User: How can a small helical binder grip a surface where greasy side chains, exposed backbone and charged groups lie close together? The target is the bacterial response regulator RegA.

Target sequence: MRIALIDDDEVFRETLARSLRRRNHEVIAADGEHSVEDCRAFHPDAILLDLKMPGHTGLSLIPRLKEAVPSAKIVMLTGYGSIATAMEAVKLGCADYLLKPADSDQIEAALEGRPKSTEVDVPTLDRVEWEHLQRILADCGNNISQAARLLGIDRRSLQRKLAKYPPAR

Starting binder, 84 residues: SEDSWTPDDFYRWAYKLDDVLDEVRNAPESEKKRIFRKATRVQQKVFKILVRLALKYPVKELQRPLEIFFRQFAQVLELYAELQ

Predicted complex (target, then binder):
Amino acid sequence: MRIALIDDDEVFRETLARSLRRRNHEVIAADGEHSVEDCRAFHPDAILLDLKMPGHTGLSLIPRLKEAVPSAKIVMLTGYGSIATAMEAVKLGCADYLLKPADSDQIEAALEGRPKSTEVDVPTLDRVEWEHLQRILADCGNNISQAARLLGIDRRSLQRKLAKYPPAR
Amino acid sequence: SEDSWTPDDFYRWAYKLDDVLDEVRNAPESEKKRIFRKATRVQQKVFKILVRLALKYPVKELQRPLEIFFRQFAQVLELYAELQ
């Protein structure tokens, strides 16, 4: 596919570009200054937009990129873990968003619009709860009041849960 | 669907992330980078759930999820720096 990378980190940008080209993607790399014009000329299928750009925000580029290449999927990549910024990117029409650090497989999957997750066994909610209770209790030296505070439940609720566990599965 | 996610979904995946982070810490040095990549993939799920919850619920109802997320994010960043 045709991919545009917009990131002011030259080392990251070029390393990722080489990885994606090795995977048979056609890739351009831009540093934000001329990125909208470069994308208009290149007409990418997908755009990776890093929000870590001093002097301006990648958020301001999203409306301009959508106008320049309406058909392009925009994926945001951020290193700051800002929930508010991710919410705004969704409202501005980003197709997906990722938190740094992210590996090349995760980035490629997001750009292609494929779910690319490691198959991970998700334990039952009861099993997750029991394991978490035990970890928190151990960390607290079995102090029930402190463990309840860390778990965000009242002490009586924690005591009731402890009387019921462990779950069979 | 992402629109059906609840705080229980956040806690389920956050607990999984804690398990994988512990796995990184306890792993042989030769395995740490591979397992750390698994941790970053689980963190992506945790982050996506939290963002979707934040679009639906007031921040004050998400204080515990936010505290967990930032603690875990700090741990991921520390491990990332150590493994470079």

Expert: It has to cover nonpolar surface without leaving polar groups buried and unpartnered. Every structure and outcome here is computed, and none is measured.

User: The first round puts leucine in place of the binder's Phe47, which sits on helix 2 against the target's Thr78, Ile83, Tyr97 and Leu99. What happens?

Expert: It is a large predicted loss against the start, and no reliable bound arrangement emerges. Leucine is greasy too, but probably cannot fill the space the ring spans.

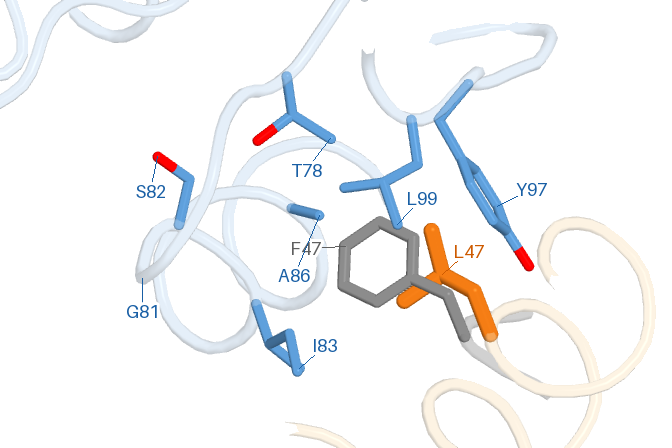
Leucine in place of Phe47 near the target's Ile83, Tyr97 and Leu99, with the old side chain gray, the new one orange and target residues blue. Throughout, dashed lines are the polar contacts of just the one model drawn; the text counts only contacts that most of the models share.

User: What about histidine in place of the binder's Arg52, which only grazes the target's Val90 and Tyr97 from helix 2?

Expert: It scores level with the start, which stays the running best. Histidine makes no lasting contact, so this position seems peripheral.

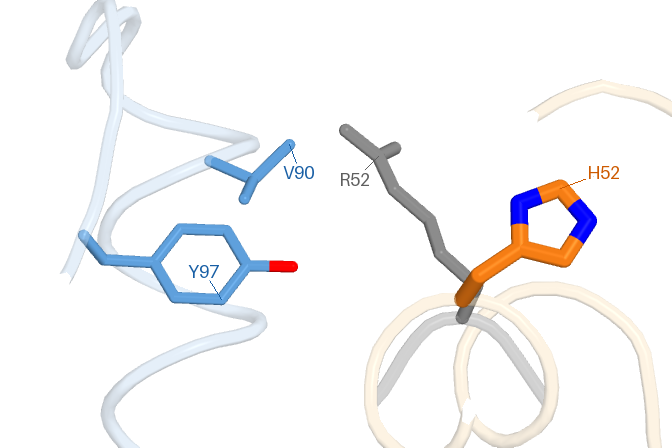
Histidine in place of Arg52, with the target's Val90 and Tyr97.

User: Also on helix 2, Leu50 rests on the target's Ile83. How does aspartate in its place fare?

Expert: Predicted affinity is far lower, and the binder has no convincing placement. Burying a carboxylate against isoleucine would strip away its water and offer nothing in return.

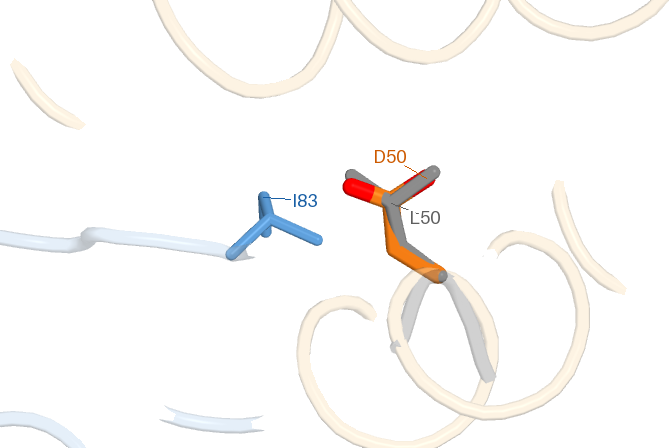
Aspartate in place of Leu50, laid onto the earlier design's pose beside the target's Ile83.

User: Asp18, on binder helix 1, has no consistent target contact. And with tryptophan in its place?

Expert: The prediction hardly moves, so the change is not kept. The ring lies against the target's Arg135, but an extra contact at the edge apparently adds little.

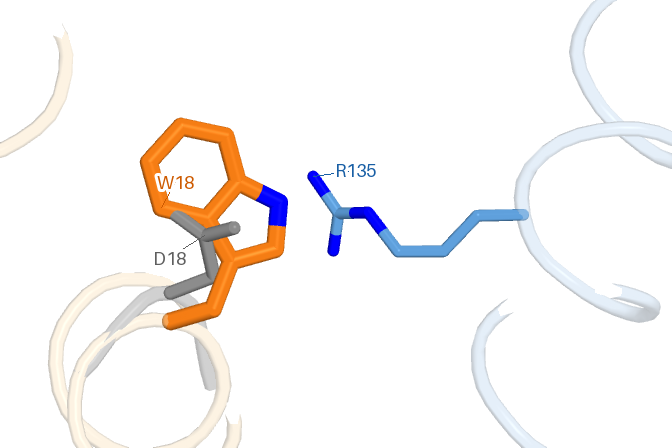
Tryptophan in place of Asp18, with the target's Arg135.

User: On the same helix, Lys16 leans on the target's Val120. What does leucine in its place do?

Expert: It brings a predicted gain and becomes the running best. Leucine still touches Val120, and a wholly nonpolar side chain plausibly suits valine better. Elsewhere, the binder's Tyr15 meets the target's Glu129, and its Arg41 pairs with the target's Glu119.

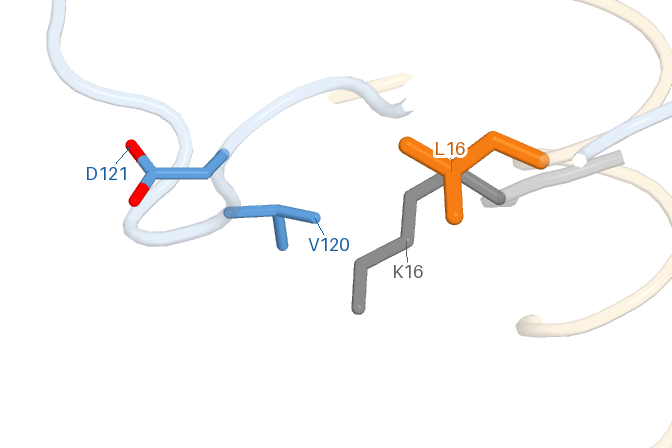
Leucine in place of Lys16, with the target's Val120 and Asp121.

User: That Arg41, on helix 2, also forms salt bridges with the target's Asp103 and Asp105 and touches Gln106. What about asparagine in its place?

Expert: Predicted affinity is about the same, and the running best stands. Asparagine hydrogen-bonds to Gln106, while the binder's Arg37 takes up a salt bridge to Asp105, which may compensate.

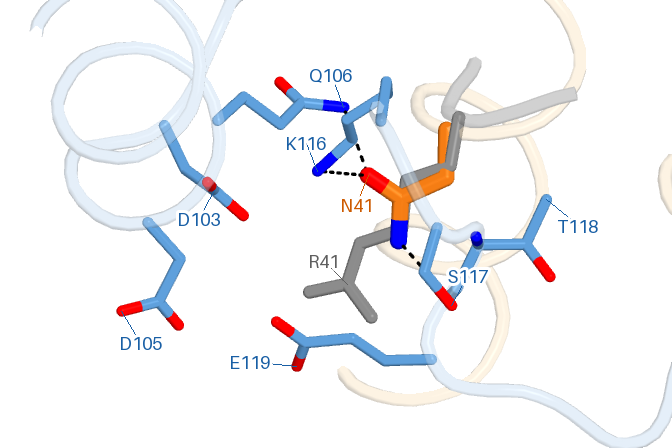
Asparagine in place of Arg41, with the target's Asp103, Asp105, Gln106 and Glu119.

User: Nearby, the binder's Gln44 lies against the target's Leu98 and Leu99 and hydrogen-bonds to the Leu99 backbone. How does isoleucine in its place compare?

Expert: It scores far below the running best, with no dependable docked structure. Isoleucine cannot supply that hydrogen bond, so it may leave a backbone group covered but unpartnered.

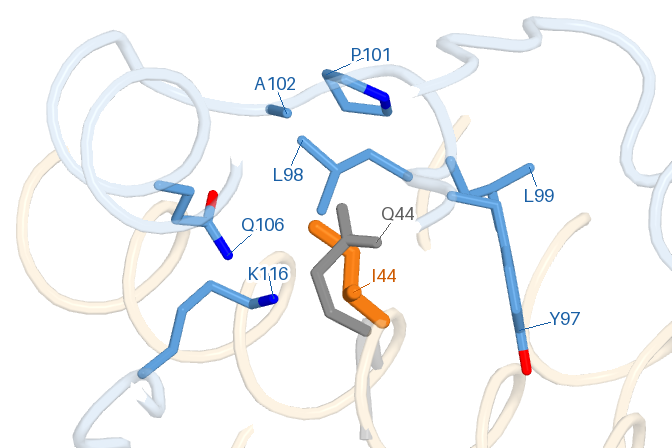
Isoleucine in place of Gln44, laid onto the earlier design's pose near the target's Leu98 and Leu99.

User: On binder helix 3, Phe73 contacts the target's Tyr80, Gly81 and Leu99. What follows from arginine in its place?

Expert: Predicted affinity is higher, making this the running best. Arginine keeps the Leu99 contact and hydrogen-bonds to the backbone of the target's Gly79 and Lys100. Its long stem and polar tip seem to suit these loops. Helix 1 also gains salt bridges, while a few nonpolar contacts elsewhere disappear.

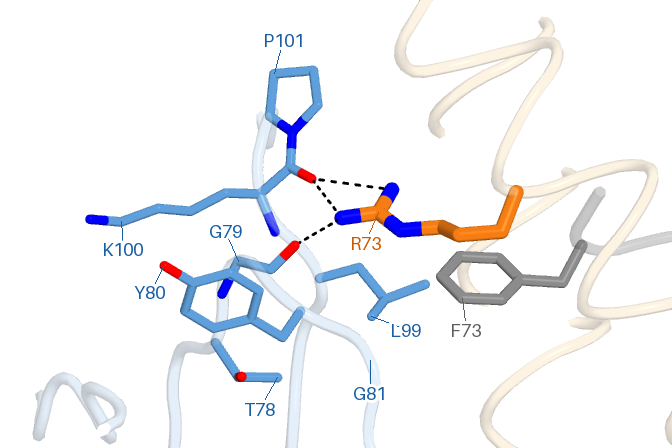
Arginine in place of Phe73, with the target's Gly79, Leu99 and Lys100.

User: On helix 1, Arg12 now touches the target's Leu125 and forms salt bridges with Asp126 and Glu129. What about valine in its place?

Expert: There is no clear predicted difference, so arginine stays. Valine retains only the Leu125 contact, and the binder's Asp8 loses its pairing with the target's Lys161. These bridges may be worth little because water competes for the charges.

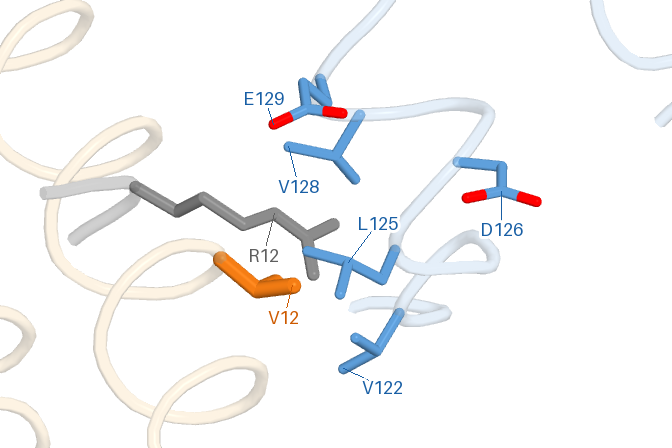
Valine in place of Arg12, with the target's Leu125, Asp126 and Glu129.

User: Leu55, on binder helix 2, covers the target's Met87, Val90 and Lys91. How does arginine in its place do?

Expert: That is a predicted loss. Arginine touches only Met87, and the binder's Val51 and Ala54 lose hold of that methionine. A charged tip probably fits this greasy patch poorly, especially beside Lys91.

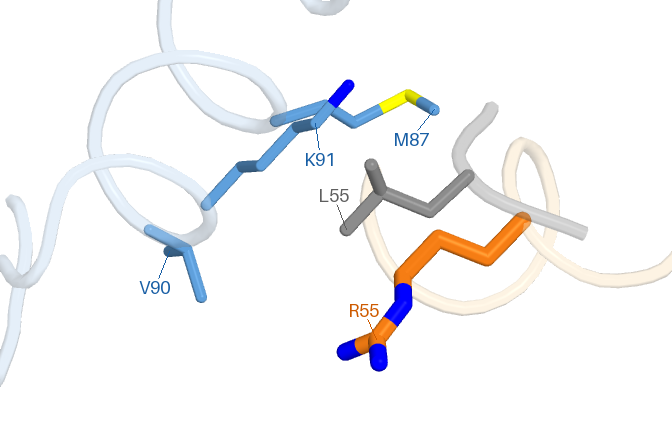
Arginine in place of Leu55, with the target's Met87, Val90 and Lys91.

User: Next door, the binder's Ala54 sits against the target's Met87. And isoleucine in its place?

Expert: The variant scores below the running best. Isoleucine reaches the target's Ile83 as well as Met87, but the binder's Leu16 and Phe47 each lose a contact. The added bulk may nudge the binder out of position.

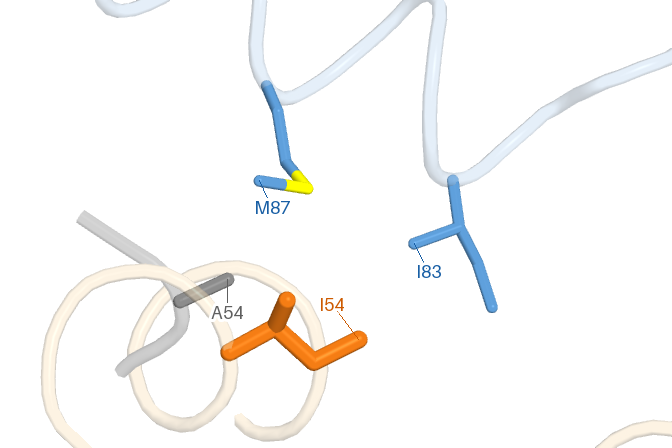
Isoleucine in place of Ala54, with the target's Ile83 and Met87.

User: Phe70, on binder helix 3, just brushes the target's Gly81 and Ile83. What does tyrosine in its place give?

Expert: A predicted gain results, and the change joins the running best. Tyrosine lies against the target's Tyr80, Ser82 and Ile83 and hydrogen-bonds to the Ile83 backbone. The hydroxyl likely anchors the ring. The binder's Arg73 also adds a bond to the backbone of the target's Tyr80.

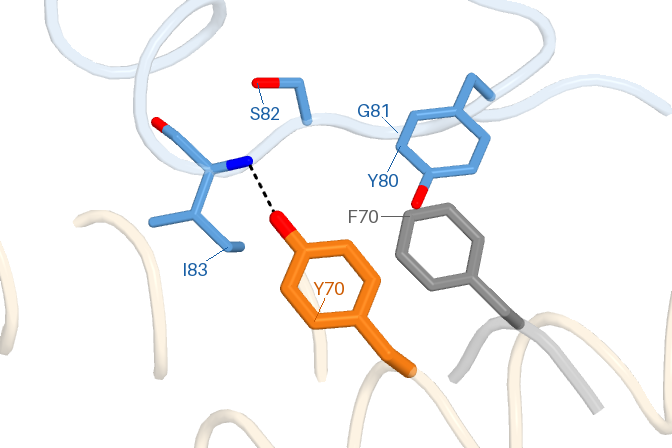
Tyrosine in place of Phe70, with the target's Tyr80, Ser82 and Ile83.

User: Back on helix 2, Lys45 skims the target's Thr118. What about tryptophan in its place?

Expert: It scores about even with the running best and is not kept. The ring meets the target's Lys116 and Thr118, but this loop may be too mobile to reward it.

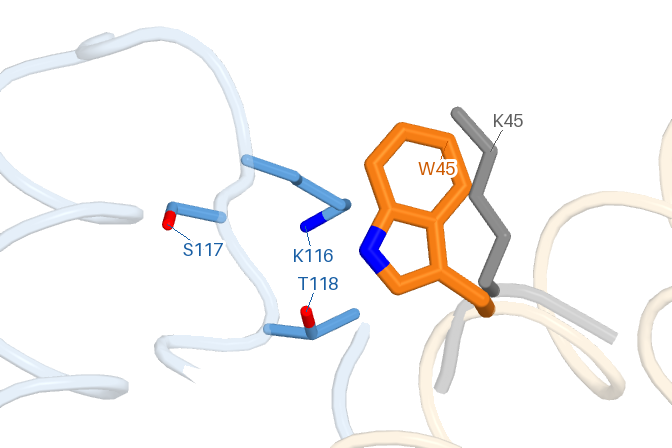
Tryptophan in place of Lys45, with the target's Lys116, Ser117 and Thr118.

User: Thr40, on the same helix, lightly touches the target's Pro101 and Gln106. How does leucine in its place fare?

Expert: Predicted affinity is essentially unchanged, so threonine remains. Leucine settles on Pro101 as the binder's Phe36 leaves it, apparently trading one contact for another.

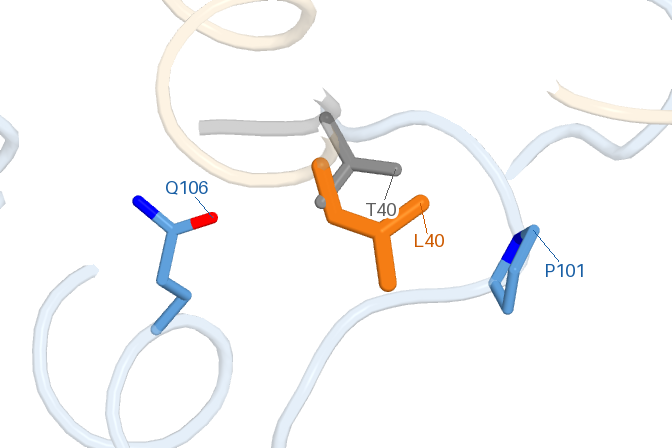
Leucine in place of Thr40, with the target's Pro101 and Gln106.

User: The binder's Phe47 now contacts the target's Thr78, Gly81, Ile83, Ala86, Tyr97 and Leu99. What happens with aspartate in its place?

Expert: The predicted loss is large, and no trustworthy complex forms. Like leucine, aspartate lacks the broad ring this pocket seems to need, and it brings a charge into largely nonpolar surroundings.

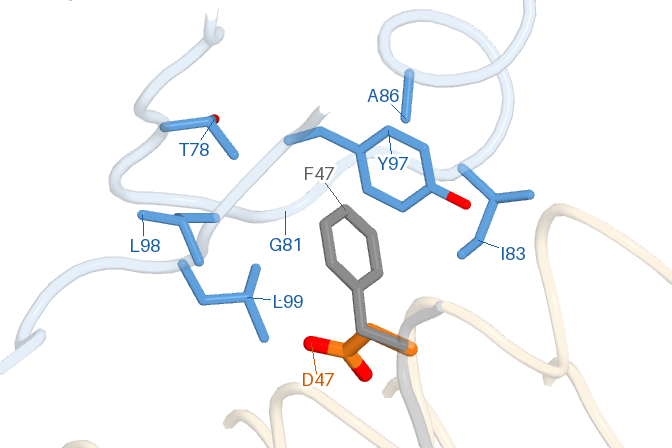
Aspartate in place of Phe47, laid onto the earlier design's pose near the target's Ile83, Tyr97 and Leu99.

User: Which design comes out best overall?

Expert: The one with leucine in place of Lys16, arginine in place of Phe73 and tyrosine in place of Phe70. Its predicted affinity is far higher than the start's, and its interface is modelled with confidence.

Final sequence: SEDSWTPDDFYRWAYLLDDVLDEVRNAPESEKKRIFRKATRVQQKVFKILVRLALKYPVKELQRPLEIFYRQRAQVLELYAELQ

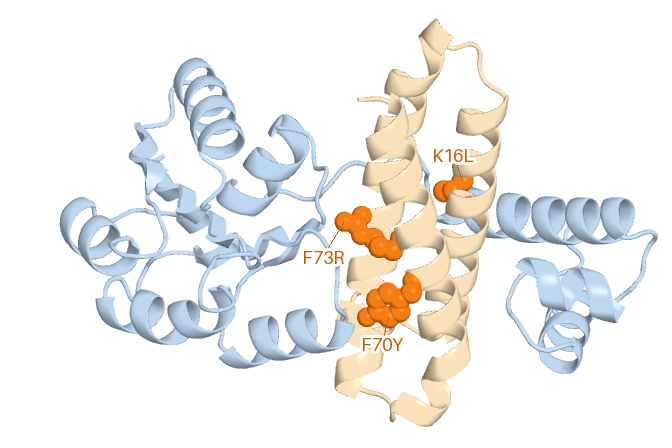
The whole final complex, with the target pale blue, the binder pale orange and the side chains that differ from the start as orange spheres.

User: So what does this target want from a binder?

Expert: The predictions favor a core on binder helix 2: an aromatic ring at 47 among the target's Ile83, Tyr97 and Leu99, leucines at 50 and 55, a small residue at 54, and glutamine at 44 bonding to the target's Leu99 backbone. On helix 3, they favor tyrosine at 70 and arginine at 73, which combine nonpolar contact with hydrogen bonds to target backbone. On helix 1, they favor leucine at 16 against the target's Val120.

They argue against shrinking the binder's Phe47, placing charge at 47, 50 or 55, enlarging Ala54, or giving up Gln44's hydrogen bond. The salt bridges from binder positions 12 and 41 each look replaceable, and extra bulk at 18, 40 or 45 brings no clear predicted gain.